A tyrosine sits on the last β-strand of HypA, a hydrogenase maturation factor from Desulfovibrionaceae, in a stretch of exposed backbone that runs alongside the protein's first helix. This strand and helix form the site for a 69-residue minibinder.

Target sequence: MHEATIVLGALTIVEEEMKKLGLNTVSRITLCRGELACVEEQTLQGCFEIASQTGFAQGAELAIERIPISFKCTRCDTIETTKILPSSCRHCGSEHLNLATGRELYVKNFEAE

Starting binder: RKKRIWMRVFFYLNGGNGELKPLAVAAAVVYDPEEDEILEKLSDEEFVEYMAKKNPEYKERYKEFKKAQ

Predicted structure:
Amino acid sequence: MHEATIVLGALTIVEEEMKKLGLNTVSRITLCRGELACVEEQTLQGCFEIASQTGFAQGAELAIERIPISFKCTRCDTIETTKILPSSCRHCGSEHLNLATGRELYVKNFEAE
Amino acid sequence: RKKRIWMRVFFYLNGGNGELKPLAVAAAVVYDPEEDEILEKLSDEEFVEYMAKKNPEYKERYKEFKKAQ
């Protein structure tokens, strides 16, 4: 399951970084997820709850920030967010659109003490 | 006293192969409350450039991540 691998990888890296800083417990991890990322938010939360039952992350919160889909028109440089995949730029009609956001998946920050 | 530690740990999802590579690209640790607002708004490329000023190895890590996509 991709979600479990992501959660365990995030916890591993957070643990490594907090040890370098002399921190002992994490209380919150913030993950950014693009709306086009091929992972399910509820499954990530479930995997995190299981993986954080003991250890340095016991009782920690996983906060998931959603990144909307956006496109950049390469003709007029307009960037527009959307809920559906557009066929053309609403500003100039060009079909030359590049995905600007929506596929991200990364750990953004954590809070520890 | 809780501290907020900023990073970019990207996960690469290979939708075609089913292979997931958890890439720890630019695992940059920054603790500076005055910079929280700036760090919140940075794009992935901007964050890598910001952190490359502090440690040039982050730029190479990001380049390897982009090649693996």

Every structure here, and every gain, loss or tie, is estimated by computation rather than measured.

The tyrosine is the target's Y106. The binder's first strand pairs with the target's through backbone hydrogen bonds from K3, I5, M7 and F11, and from V9 in between. The binder's I5, M7, V9 and F11 face the groove between the target's strand and helix, while its R4, W6, R8 and F10 lie on the opposite face, the one bearing Y106. Mutations always refer to the binder, and each step is compared with the baseline, the best design so far.

The first step is V9A, at a valine that rests against the target's I13 and V107. It probably makes no difference to binding, and the baseline stays. Alanine keeps both neighbors and the backbone bond to V107, while the binder's M7 now reaches the target's I13, among other new contacts. Nearby side chains may make up for the lost bulk.

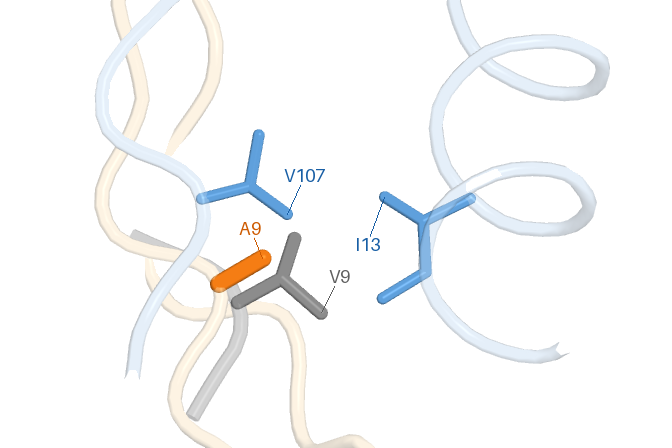
V9A beside the target's I13 and V107, with the old side chain gray, the new one orange and target residues blue. The close-ups each come from a single predicted structure, whose polar contacts are dashed; some don't hold up in repeat predictions, and the text doesn't count them.

D44Y replaces an aspartate in the binder's second helix that only grazes the target's E104 and Y106. It leaves a much weaker predicted binder, with no dependable placement on the target. The ring may be too large for this spot.

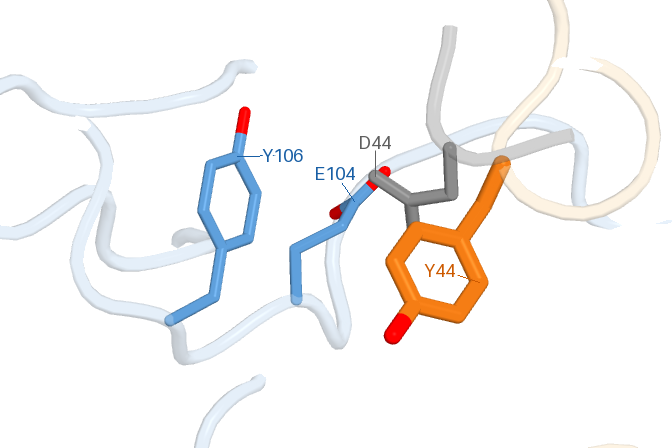
D44Y, laid onto the baseline pose, with the target's E104 and Y106.

W6G removes a first-strand tryptophan lying across the target's K108 and N109. The variant's predicted binding underperforms the baseline, and its pose is uncertain. Glycine gives up a broad contact surface and is a poor strand former, either of which could loosen the pairing.

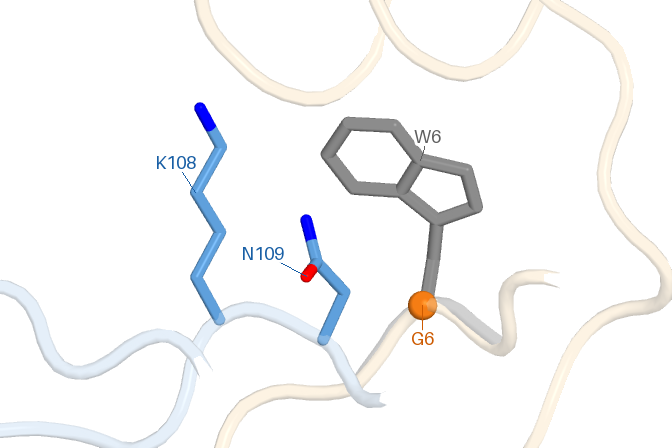
W6G with the target's K108 and N109.

The next step combines F11M, A27V, E40F and D44G. F11 nestles among the target's I6, G9, A10, L105 and V107; A27 brushes its E17; E40 forms a salt bridge with its K108 while sitting near its like-charged E65; and D44 skims its E104 and Y106. In the prediction, the variant looks like a far worse binder and has no reliable pose. Losing the well-surrounded F11 ring is a plausible cause, but no mutation is isolated.

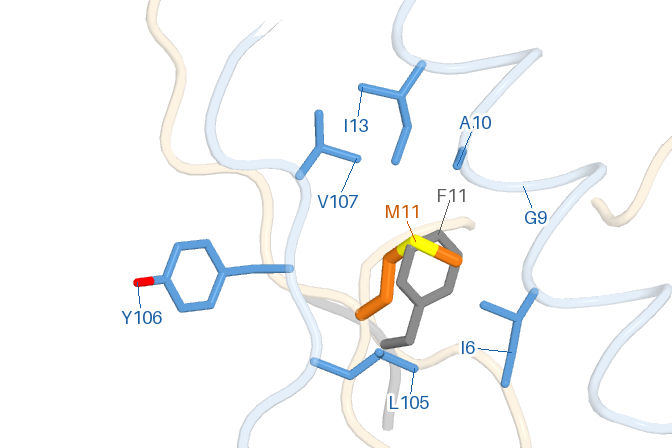
F11M with the target's I6, G9, A10, I13, L105 and V107.

A27S and E40F alter the second-strand alanine near the target's E17 and the first-helix glutamate paired with its K108. Together they probably impair binding severely, again leaving the pose unresolved. E40F recurs from the previous step, which casts suspicion on an aromatic ring between charged target residues, though position 27 changes both times too.

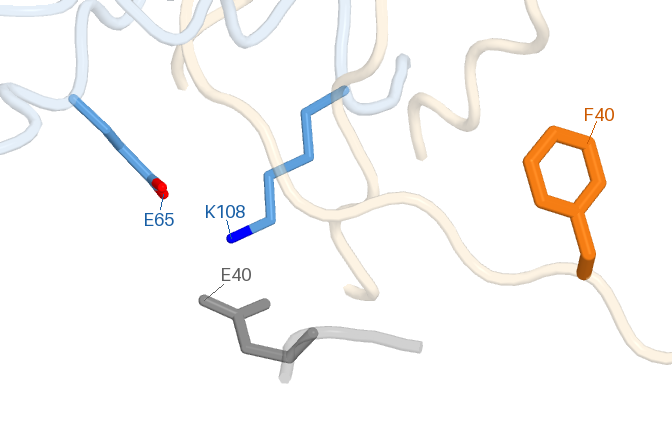
E40F, laid onto the baseline pose, with the target's E65 and K108.

D44N returns to the aspartate at the fringe of the target's E104 and Y106. It leaves a stronger predicted binder and becomes the baseline. The asparagine settles against Y106 and hydrogen-bonds to it. An amide is about the size of the carboxylate, can donate a hydrogen bond and carries no charge to repel E104, which may be why it suits a spot where tyrosine does not.

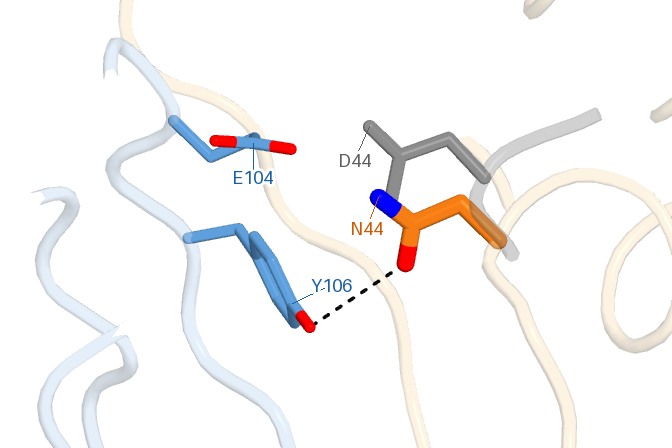
D44N with the target's E104 and Y106.

L20I, V29I, E40S and F65Y come together. In this baseline L20 contacts the target's H2 and I6, V29 meets its L21, E40 lies between its K108 and E65, and the binder's F65 has no lasting partner on the target. The variant's predicted binding outperforms the baseline, and all four mutations carry forward. I20 keeps the leucine's partners, I29 and S40 make no persistent target contact, and Y65 just reaches the target's E104. The credit cannot be divided here, but the salt bridge to K108 appears dispensable.

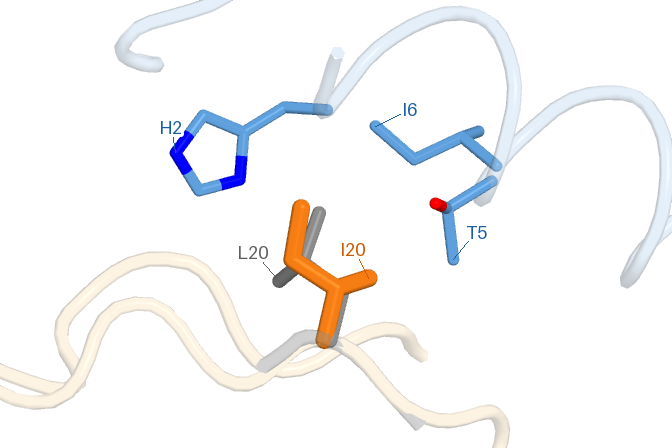
L20I with the target's H2, T5 and I6.

M7I changes a methionine that lies against the target's E17, V107 and F110. The variant looks like neither a better nor a worse binder in the prediction, so methionine stays. Isoleucine keeps those contacts and the backbone bond to the target's K108, and also leans on that lysine. Either aliphatic side chain seems to fill the space adequately.

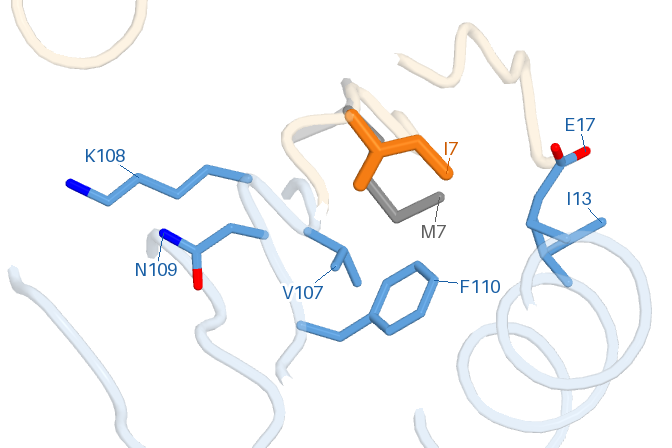
M7I with the target's I13, E17, V107, K108 and F110.

F11R and I20K replace the ring set among the target's I6, G9, A10, L105 and V107, and the isoleucine against its H2 and I6. The pair probably impairs binding badly, and no trustworthy complex emerges. Both put a positive charge on a largely nonpolar surface, where shedding water is likely to cost more than the contact returns.

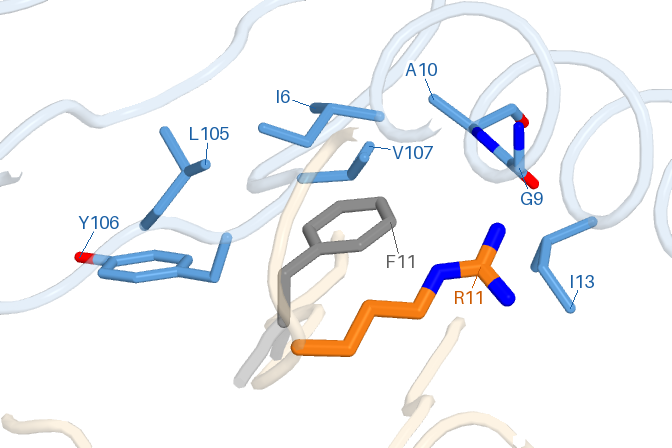
F11R, laid onto the baseline pose, with the target's I6, G9, A10, L105 and V107.

M7R, R8L, V25L and Y65W follow. M7 meets the target's E17, V107 and F110, R8 lies along its Y106, V25 has no regular target contact, and Y65 brushes its E104. The set leaves a far weaker predicted binder without a settled pose. Burying arginine beside V107 and F110 may be costly even with E17 nearby, although the other mutations could contribute.

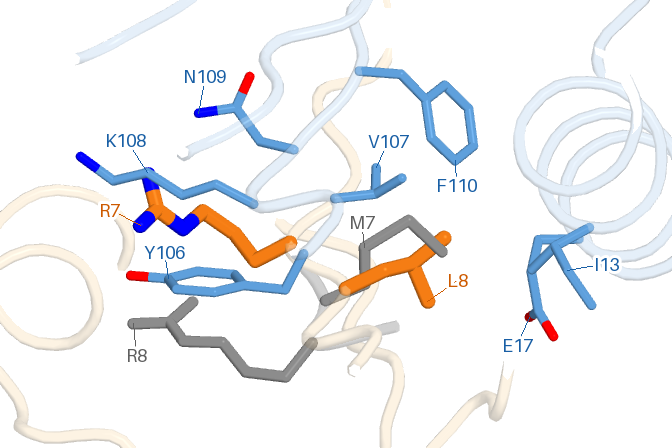
M7R and R8L, laid onto the baseline pose, with the target's E17, Y106, V107 and F110.

F10D and L13I change two first-strand residues, the phenylalanine against the target's Y106 and the leucine against its A37 and L105. The variant's predicted binding falls below the baseline. D10 still touches Y106, while the binder's new I13 only skims the target's V39 and L105. Trading a ring for a small charged group probably makes a poorer partner for Y106, and looser packing at position 13 may add to the loss.

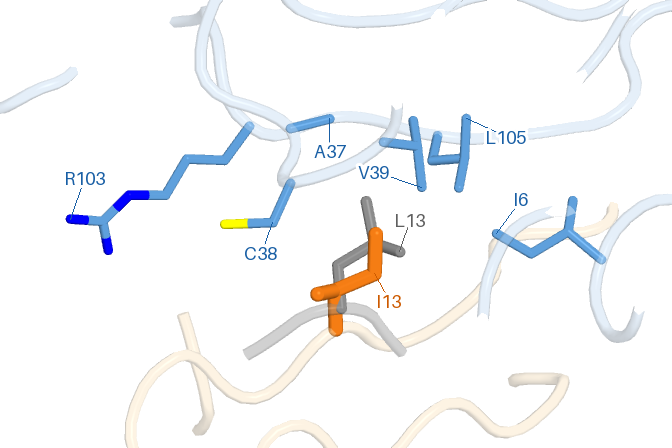
L13I with the target's A37, V39 and L105.

G18L and I29Y are both loop mutations, at a glycine that grazes the target's H2 and an isoleucine with no lasting target contact. The variant looks like a better binder in the prediction and becomes the baseline. Y29 rests on the target's L21, while L18 finds no consistent partner. The longer aromatic side chain plausibly helps by covering that leucine, but an effect of L18 on the shape of its loop cannot be excluded.

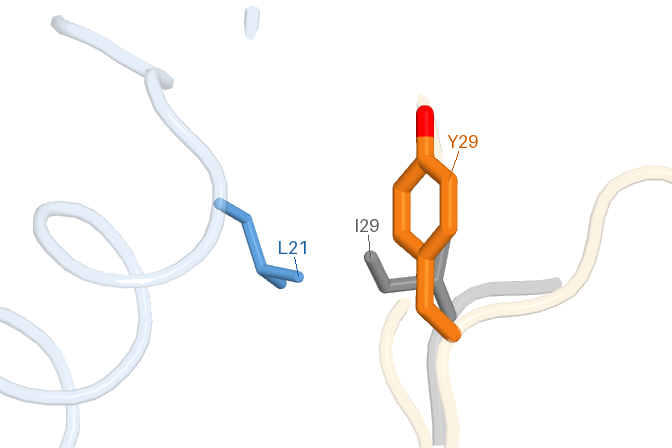
I29Y with the target's L21.

Y65F takes the hydroxyl off the third-helix tyrosine that just reaches the target's E104, restoring the starting residue. It probably impairs binding. F65 has no persistent target contact, though the binder's K2 picks up the target's E111. This suggests that F65Y contributed to the earlier four-mutation gain. The hydroxyl might help near E104 or within the binder itself; so faint a contact does not settle which.

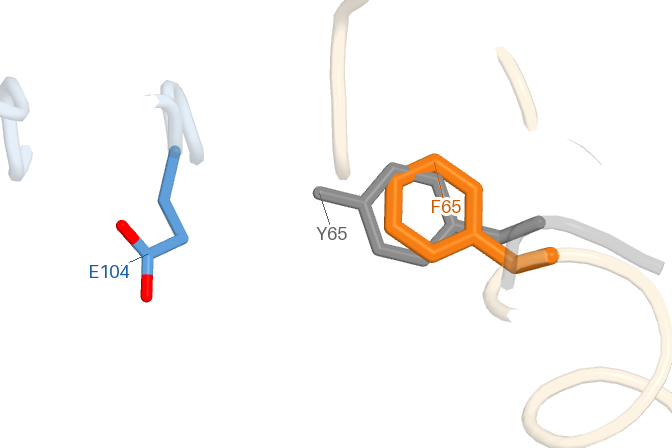
Y65F with the target's E104.

K3I, R4E, I5L and L13H all fall in the first strand. K3 bonds to the backbone of the target's A112, R4 touches its N109 and forms a salt bridge with its E111, I5 sits among its L21, L23 and F110, and L13 by now has no regular target contact. The set leaves a weaker predicted binder. The backbone bonds survive, the target's L23 meets I3 instead of position 5, and the binder's H13 grazes the target's H2. E4 now faces E111 with the same charge, and attraction turned to repulsion is the likeliest cause, though it is not tested alone.

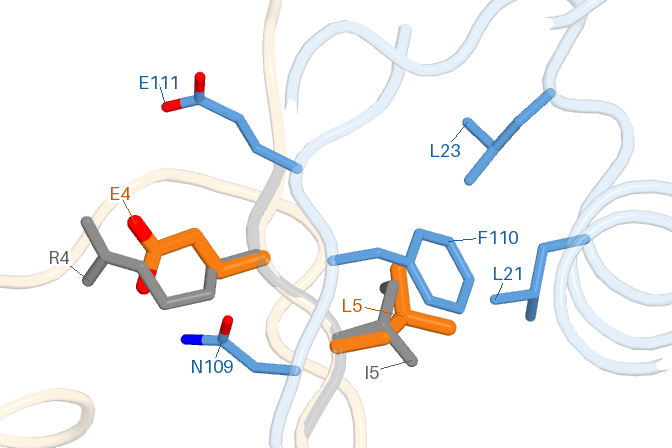
I5L and R4E with the target's L21, L23, N109, F110 and E111.

Next come R1H, K3F, R8Q and Y65K. R1 brushes the target's A112 and E113, K3 pairs with the backbone of A112, R8 lies on the target's Y106, and Y65 skims its E104. The variant's predicted binding underperforms the baseline by a wide margin, with no credible pose. Removing basic residues near the target's acidic tail, shortening a partner of Y106 and losing Y65 could each play a part.

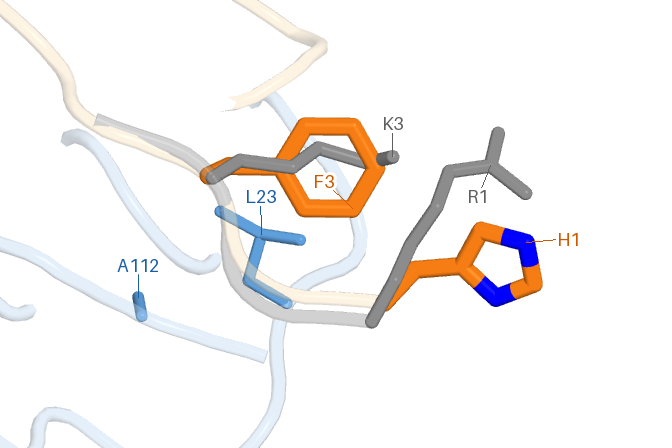
K3F and R1H with the target's L23 and A112.

M7H alone replaces the methionine against the target's E17, V107 and F110. The variant looks like a far worse binder in the prediction and cannot be placed with confidence. Since isoleucine is tolerated and the arginine-bearing variant is not, the position seems to need a nonpolar side chain, which a rigid, polar imidazole imitates poorly.

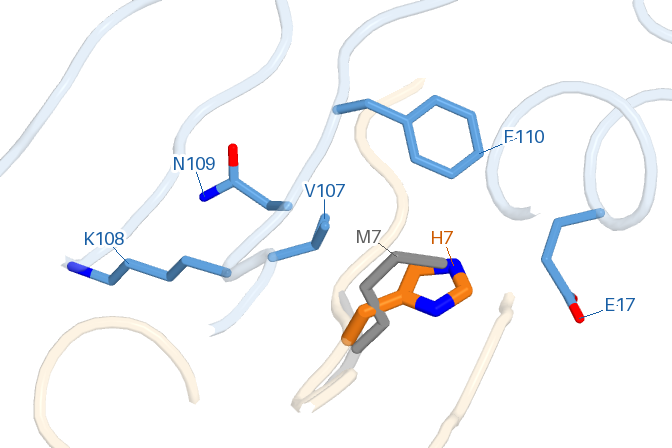
M7H with the target's E17, V107 and F110.

L13A and Y65R change a leucine with no regular target contact and the tyrosine at the edge of the target's E104. They probably impair binding severely. Neither new residue holds a target contact, so arginine makes no salt bridge with E104. The contacts do not explain so large a drop, and damage to the binder's own packing is one possibility.

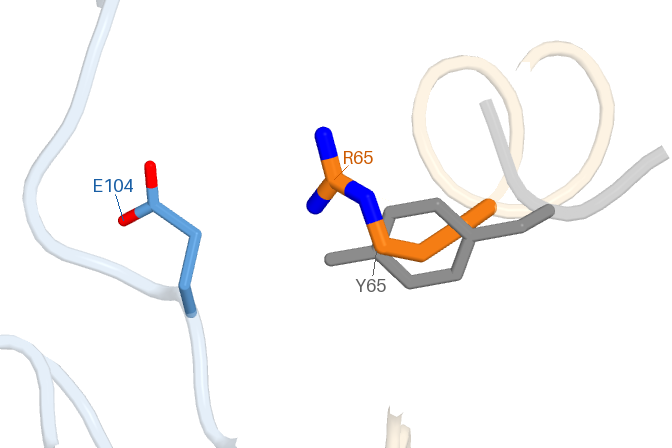
Y65R with the target's E104.

F10Y adds a hydroxyl to the ring against the target's Y106. It leaves a much weaker predicted binder. Y10 keeps Y106 and also reaches the target's E104, but contacts shift elsewhere: V9 loses the target's V107, and I20 trades the target's H2 and I6 for its G9, while L18 moves onto its T5 and I6. The hydroxyl may nudge the binder out of its best seating, at a position where the aspartate variant also fares worse.

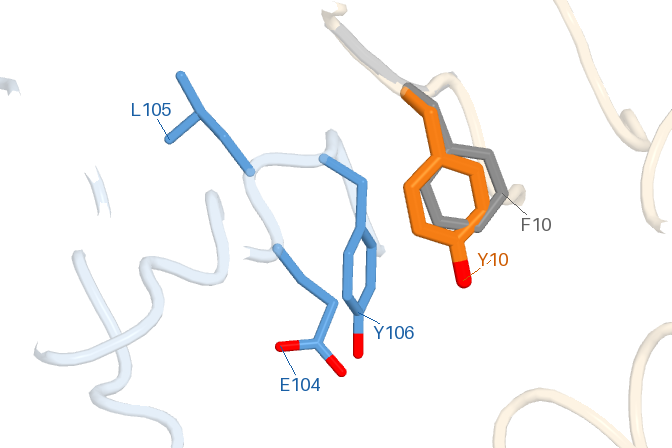
F10Y with the target's E104, L105 and Y106.

The best design overall is the baseline set by G18L and I29Y. Relative to the start it carries G18L, L20I, V29Y, E40S, D44N and F65Y. It is predicted to bind far better, with a confidently modelled interface.

Final binder: RKKRIWMRVFFYLNGGNLEIKPLAVAAAYVYDPEEDEILSKLSNEEFVEYMAKKNPEYKERYKEYKKAQ

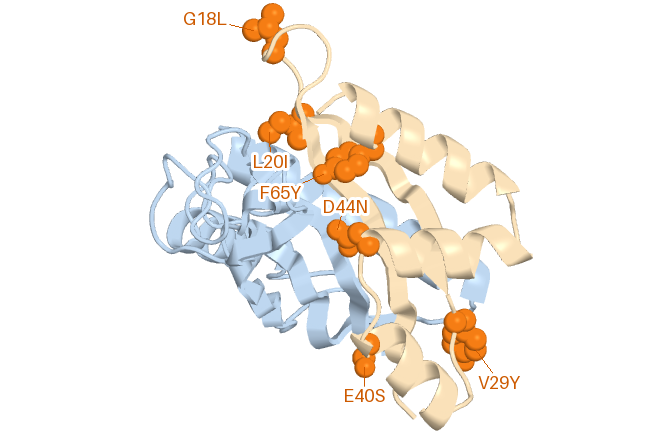
The final complex, with the target pale blue, the binder pale orange and the side chains that differ from the start as orange spheres.

The predictions favor a binder that pairs a strand with the target's L105 to A112 and fills the adjoining groove with nonpolar side chains. In the binder, that means I5 toward the target's L21, L23 and F110, methionine or isoleucine at 7, valine or alanine at 9, and F11 between helix and strand, with an aliphatic residue at 20 against the target's I6. On the other face they favor keeping R4 opposite the target's E111, W6 over its K108 and N109, and R8 and F10 against its Y106. The support for I5, F11, R4, R8 and position 20 comes only from contacts and combined mutations.

The predicted gains all lie outside that strand: a neutral amide at 44 to hydrogen-bond with the target's Y106, a tyrosine at 65 near its E104 and, less certainly, a tyrosine at 29 over its L21. The predictions disfavor polar or charged residues in the groove, glycine at 6, and tyrosine at 10 or 44, and they argue more tentatively against an acid at 4 or 10 and phenylalanine at 40.